# Fitting a minibinder to a Niallia taxi integrase

A tyrosine on one of the target's helices meets side chains from both the first and second helices of the binder. The target is a site-specific integrase from Niallia taxi, possibly a single domain of it, and the binder has 63 residues in three helices.

Target sequence: MDNYWELTKELPNKINQEIVSEFLFSLKVAKRSKGTIIAYRRFLEIFFGEMKQPCTTITSDEVLGWFKKEDVHSSEAYFKLRLNIISSFYKFCIQEEHVNINPIKSRWFPRLPQSLPKYLEKEDIAKIRRYSEITSLRN

Starting binder: SPSEYELQDALLAGYQQLSDSMSEEEAEEFFALLEILANPDNSEDVKKAAAKKMIEILIKAMQ

A model of the two together, with the target as the first chain:
């Protein structure tokens, strides 16, 4: 079957498809974790499945517009992850000379408090389970 | 809602810590379920089922 660093579907723009495929392969070569590569692939498939123009032409305003429209229910950490994915993709594009400027601005990232390493324990799982059962999720 | 965002963050933290202990199929499914949980177009019942499956995957990965 297909490898986890390979796209699972065709993108509307063939140029984007090729560059995203190059990027994901570069993460595999750089020995990024399986979970990281899968997360990157899934989000890039969503983003470039909807943004149909060549990635080399996407502006900062267009990226922000996409997030304001499509990402209204994402948590701050999930939003930060999605920004990091696109920023990393464009850093790759700059290194490969596809573009000159990263459209992701460093000032967009949330200022998160310094976090300590977290290790999941039984009580953490119980907390997660309790959150999933709270009826407030209905709104 | 704060509890909805707290759930997403807790599950995402679990994925980041445990994804290497998952099979490729479980990691793919877990992140796909997170996308379902974070999508406002999905019903509350669909989002609850996704969260429950994600928790099952995390519990298995901790073993």
């Amino acid at each position: 079957m297909d490898n986890y660093w390979e796209l699972t579907k065709e993108l509307p723009n063939k140029i984007n498809q090729e560059i995203v495929s190059e990027f994901l392969f570069s993460l595999k070569v750089a020995k990024r974790s399986k979970g990281t590569i899968i997360a990157y692939r899934r989000f890039l498939e969503i983003f470039f499945g909807e943004m149909k123009q060549p990635c080399t032409t996407i502006t900062s305003d267009e990226v922000l517009g996409w997030f304001k429209k499509e990402d209204v229910h994402s948590s701050e950490a999930y939003f930060k992850l999605r920004l990091n994915i696109i920023s990393s993709f464009y850093k790759f594009c700059i290194q490969e000379e596809h573009v000159n400027i990263n459209p992701i601005k460093s000032r967009w990232f949330p200022r998160l408090p310094q976090s300590l390493p977290k290790y999941l324990e039984k009580e953490d799982i119980a907390k997660i389970r309790r959150y999933s059962e709270i009826t407030s999720l209905r709104n | 809602s704060p509890s909805e965002y707290e759930l997403q963050d807790a599950l995402l933290a679990g994925y980041q810590q445990l994804s290497d202990s998952m099979s490729e199929e479980e990691a793919e499914e877990f992140f796909a379920l997170l996308e379902i949980l974070a999508n406002p177009d999905n019903s509350e019942d669909v989002k609850k089922a996704a969260a429950k499956k994600m928790i099952e995957i995390l519990i298995k990965a901790m073993q």

All structures and binding outcomes here are computed predictions, not measurements. Each round makes substitutions in the binder that is the running best, and only improvements carry forward.

## Round 1: Position 28

We begin with E to D at position 28, in helix 2, where the glutamate forms salt bridges with target R41 and R42. All told, the variant is predicted to bind more strongly, and it becomes the running best. D28 keeps both bridges and also touches target M1. The shorter acid may hold the arginines at less cost in flexibility.

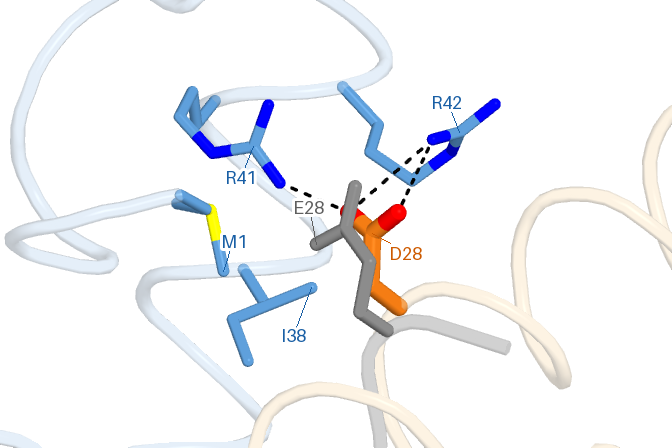
E to D at position 28, with the old side chain gray, the new one orange, and target M1, I38, R41 and R42 blue. The close-ups each come from a single predicted structure, whose polar contacts are dashed; the text goes by what most predictions agree on, which may be fewer bonds.

## Round 2: Position 13

Next is A to V at position 13, in helix 1, where alanine rests against target L116 and P117. Affinity is estimated to be higher than that of the running best, so V13 stays. Valine contacts L116 and finds no new partner, though its extra bulk may cover that leucine better.

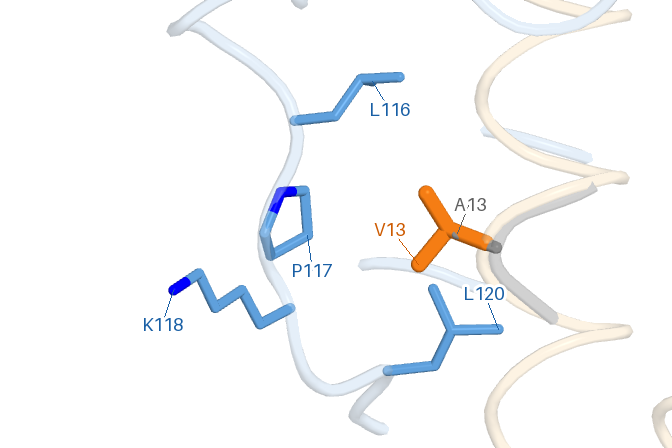
A to V at position 13, beside target L116, P117, K118 and L120.

## Round 3: Position 8

Q to M at position 8 replaces a helix 1 glutamine that hydrogen-bonds to the backbone of target H73 and S75. Predicted affinity falls sharply relative to the running best. The variant cannot be placed reliably, plausibly because methionine has no amide to secure that target loop.

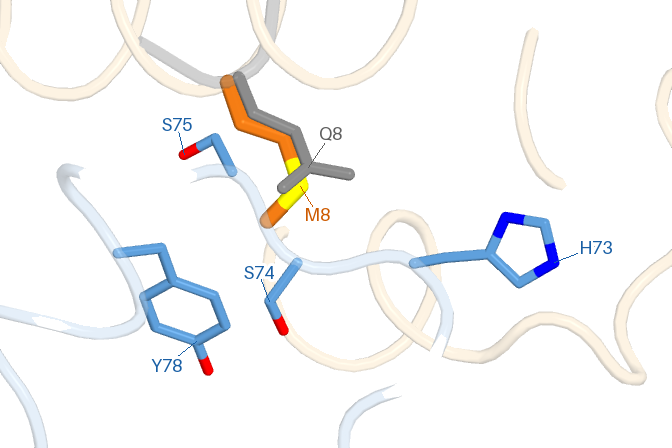
Q to M at position 8, overlaid on the earlier pose, with target H73, S74, S75 and Y78.

## Round 4: Positions 5 and 55

Y to K at position 5, in helix 1, comes with I to L at position 55, in helix 3. The tyrosine lies along target H73, S74 and S75, and the isoleucine against I128 and R129. The pair leaves a stronger predicted binder, and both carry forward.

The old partners remain, while binder K5 hydrogen-bonds to the backbone of target V72 and binder L55 reaches target I125. Either could account for the gain.

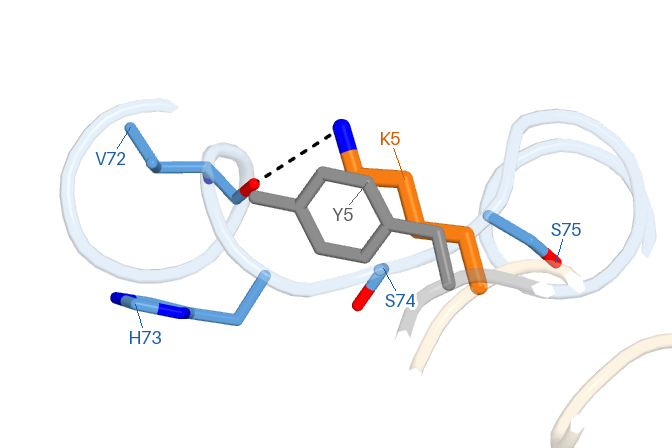
Y to K at position 5, along target V72 through S75.

## Round 5: Positions 27 and 28

Helix 2 takes A to I at position 27 and D to L at position 28. The alanine only grazes target I38, while the aspartate touches M1 and pairs with R41 and R42. Relative to the running best, the variant is expected to bind worse.

Both new side chains meet target I38, and the leucine also touches R42, but position 28 loses its salt bridges. Nonpolar contact seems a poor exchange for them, even though binder E24 now pairs with target R41.

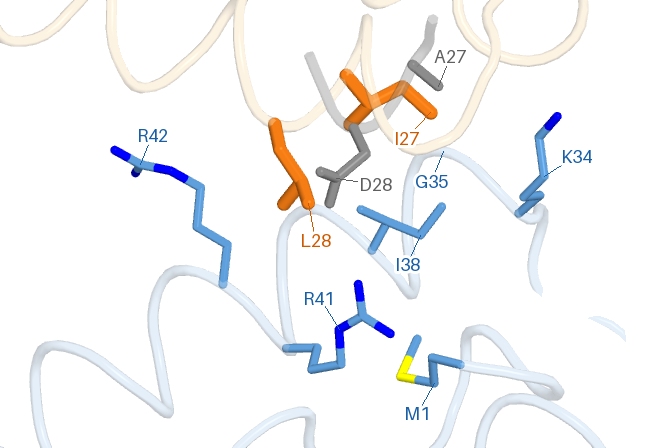
A to I at position 27 and D to L at position 28, near target I38, R41 and R42.

## Round 6: Position 8

Q to E at position 8 puts an acid in place of the amide bonded to the target's H73 and S75 backbone. According to the prediction, the variant binds far worse than the running best. No dependable pose emerges. Glutamate has nearly glutamine's shape, so the likely trouble is its charge or its inability to donate a hydrogen bond.

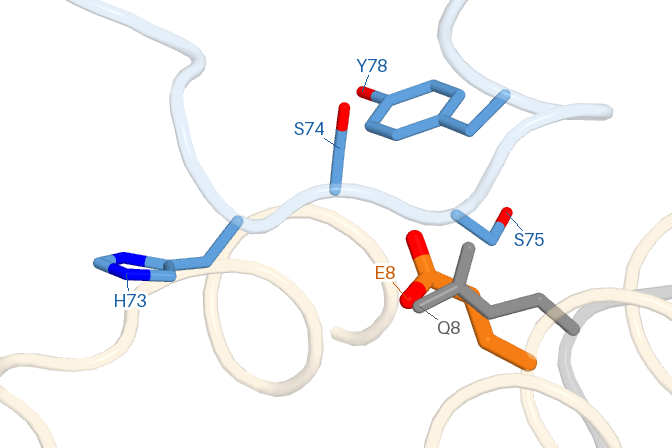
Q to E at position 8, with target H73, S74, S75 and Y78.

## Round 7: Position 37

L to Y at position 37 changes a helix 2 leucine that leans on target Y131. Overall, the variant is computed to bind far more weakly. Its placement is uncertain, so crowding by the larger ring is only a guess.

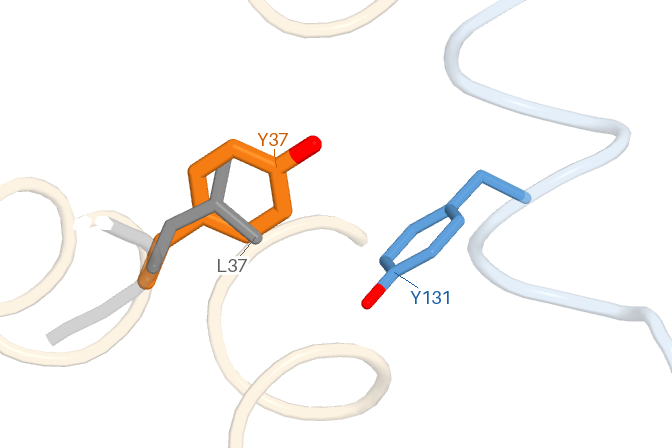
L to Y at position 37, overlaid on the earlier pose beside target Y131.

## Round 8: Positions 18 and 19

Helix 1 receives L to I at position 18 and S to E at position 19. The leucine just brushes target L120, and the serine skims K34 and G35. Estimated affinity is far below that of the running best. There is no trustworthy complex to inspect, and such light original contacts do not explain the loss.

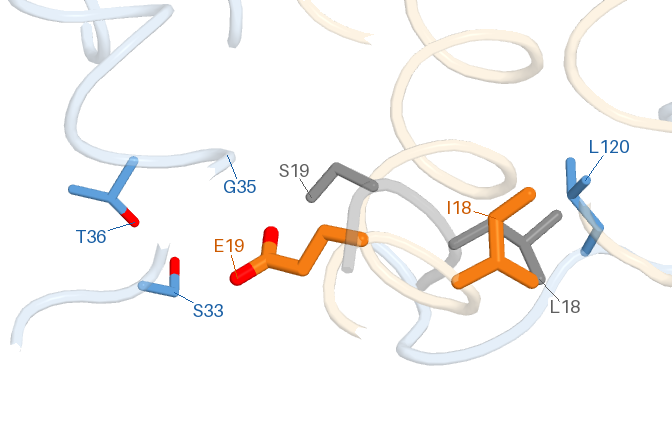
L to I at position 18 and S to E at position 19, superposed on the earlier pose near target S33, G35, T36 and L120.

## Round 9: Positions 34 and 55

L to K at position 34, in helix 2, accompanies L to F at position 55. The first leucine touches target Y78, and the second I125, I128 and R129. Computed affinity drops steeply relative to the running best, with no convincing binding mode. A charge in a nonpolar contact or an oversized ring could each be responsible.

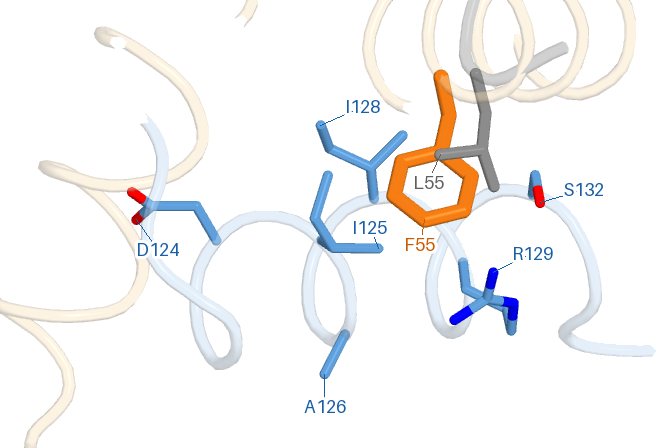
L to F at position 55, overlaid on the earlier pose near target I125, I128 and R129.

## Round 10: Position 35

E to Y at position 35 replaces a helix 2 glutamate that pairs with target R42 and touches I46. This leaves a much weaker predicted binder. Y35 retains target I46 and hydrogen-bonds to E70, but the salt bridge is gone, again suggesting that R42 is best met by an acid.

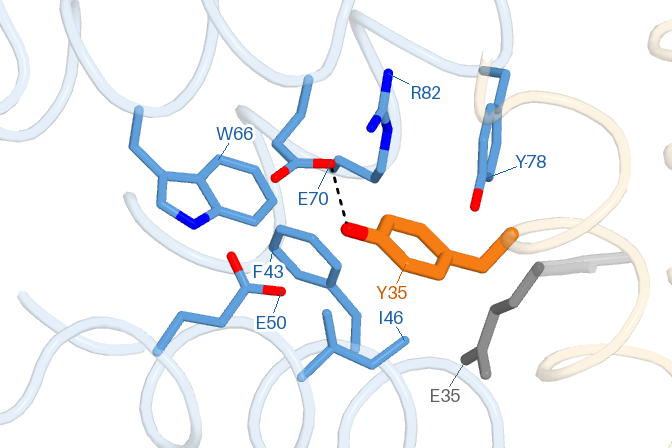
E to Y at position 35, with target residues including I46, E70 and Y78.

## Round 11: Position 8

Q to N at position 8 keeps the amide that bonds to the target's H73 and S75 backbone, on a side chain one carbon shorter. Against the running best, the variant is expected to bind far worse. Its pose is unresolved, but together with methionine and glutamate, asparagine suggests that this position needs both the amide and the reach.

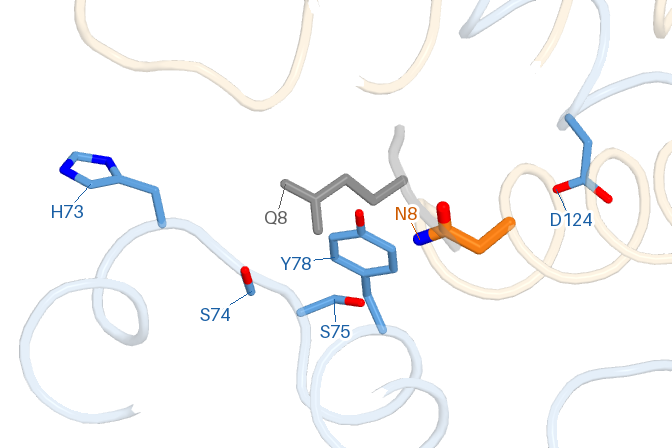
Q to N at position 8, superposed on the earlier pose near target H73, S74 and S75.

## Round 12: Positions 2 and 47

P to E at position 2, in the opening loop, comes with K to S at position 47, in helix 3. The proline contacts target K127, and the lysine Y131. The prediction has this variant binding far worse than the running best. It finds no reliable placement, and losing either contact might be the cause.

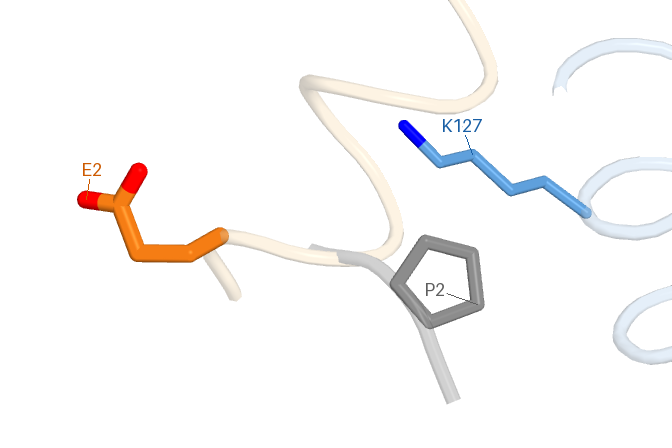
P to E at position 2, overlaid on the earlier pose beside target K127.

## Round 13: Positions 17 and 55

Here we have Q to L at position 17, in helix 1, and L to W at position 55. The glutamine touches target Y119 and hydrogen-bonds to the L120 backbone, while the leucine sits against I125, I128 and R129. Taken together, the substitutions are predicted to weaken binding greatly. With the pose uncertain, a lost hydrogen bond and tryptophan's bulk both remain suspects.

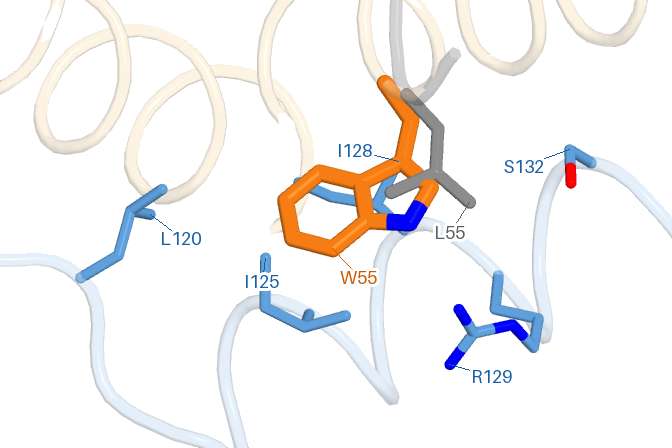
L to W at position 55, superposed on the earlier pose near target I125, I128 and R129.

## Round 14: Positions 9 and 11

Helix 1 takes D to N at position 9 and L to A at position 11. The aspartate hydrogen-bonds to target S75 and touches L116, and the leucine meets I128. Affinity is estimated to exceed that of the running best, and both substitutions are kept.

N9 preserves the aspartate's contacts without its charge, while A11 has no lasting contact with the target. Elsewhere, binder A51 now meets target S132, and binder E25 takes over target M1 from binder D28. Removing either charge or bulk may let the helices settle better, but the contacts do not decide it.

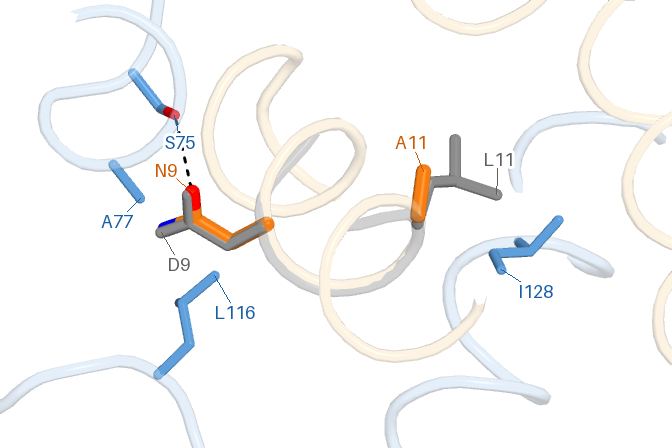
D to N at position 9 and L to A at position 11, with target S75, A77, L116 and I128.

## Round 15: Position 48

K to Q at position 48 alters a helix 3 lysine that lies against target Y131 and hydrogen-bonds to its backbone. Predicted affinity roughly matches the running best, so K48 stays. The glutamine still touches target Y131 but hydrogen-bonds to T135 instead, apparently an even trade.

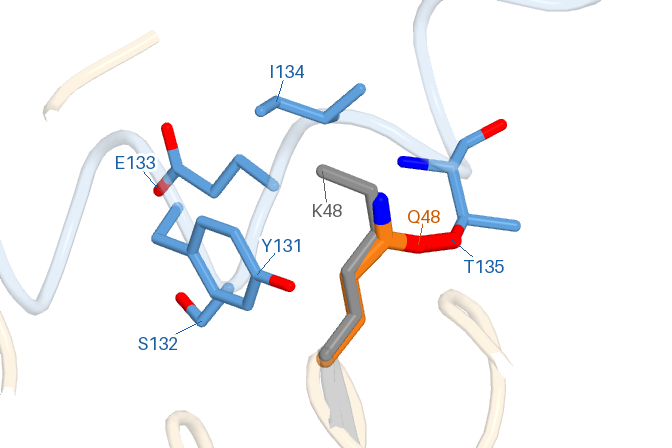
K to Q at position 48, beside target Y131 through T135.

## Round 16: Positions 8 and 10

Q to M at position 8 is now paired with A to L at position 10, also in helix 1. The glutamine bonds to the target's H73 and S75 backbone, and the alanine contacts D124 and I128. The combination leaves a far weaker binder in the prediction.

M8 touches target S74 and S75 without the hydrogen bonds, while L10 adds target K127 and Y131. Round 3 makes methionine the likely cause, and the leucine's own effect is unknown.

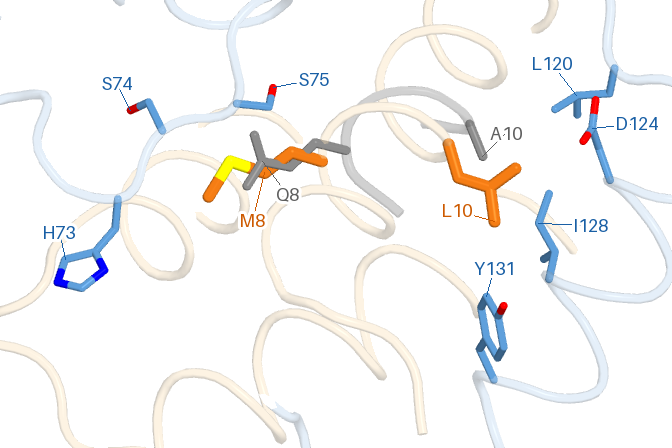
Q to M at position 8 and A to L at position 10, with target H73, S75, D124, I128 and Y131.

## The overall best design

The round 14 design is the overall best, and is predicted to bind far better than the start, with a confidently modelled interface. Its new residues are K5, N9, A11, V13, D28 and L55.

Final binder: SPSEKELQNAALVGYQQLSDSMSEEEADEFFALLEILANPDNSEDVKKAAAKKMLEILIKAMQ

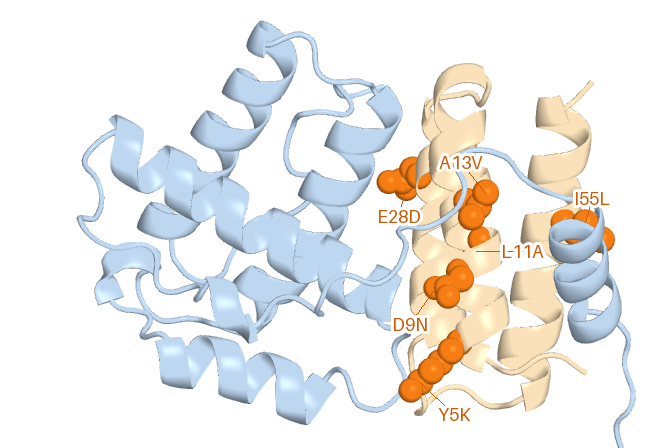
The final complex, with the target pale blue, the binder pale orange, and side chains that differ from the start as orange spheres.

## What this target wants

The predictions most clearly favor glutamine at binder position 8, bonding to the backbone of target H73 and S75. Methionine, glutamate and asparagine are all strongly disfavored there. They also favor acids facing the target's arginines: D28 for R41 and R42, and E35 for R42.

Around these polar anchors, the modelled interface is largely nonpolar. Binder L12, F31, L34 and A38 surround the target's central tyrosine, Y78, though none is varied alone. Valine is preferred to alanine at position 13, beside target L116, and leucine at 55 suits target I128 and R129. Binder K5, N9 and A11, like L55, have support only as members of pairs, while position 48 accepts lysine or glutamine.

The predictions argue against tyrosine at binder position 35 or 37. More tentatively, since these changes come in pairs, they discourage large aromatics at 55, lysine at 34, and leucine in place of Q17 or D28. Throughout, they favor keeping the polar anchors over trading them for extra nonpolar contact.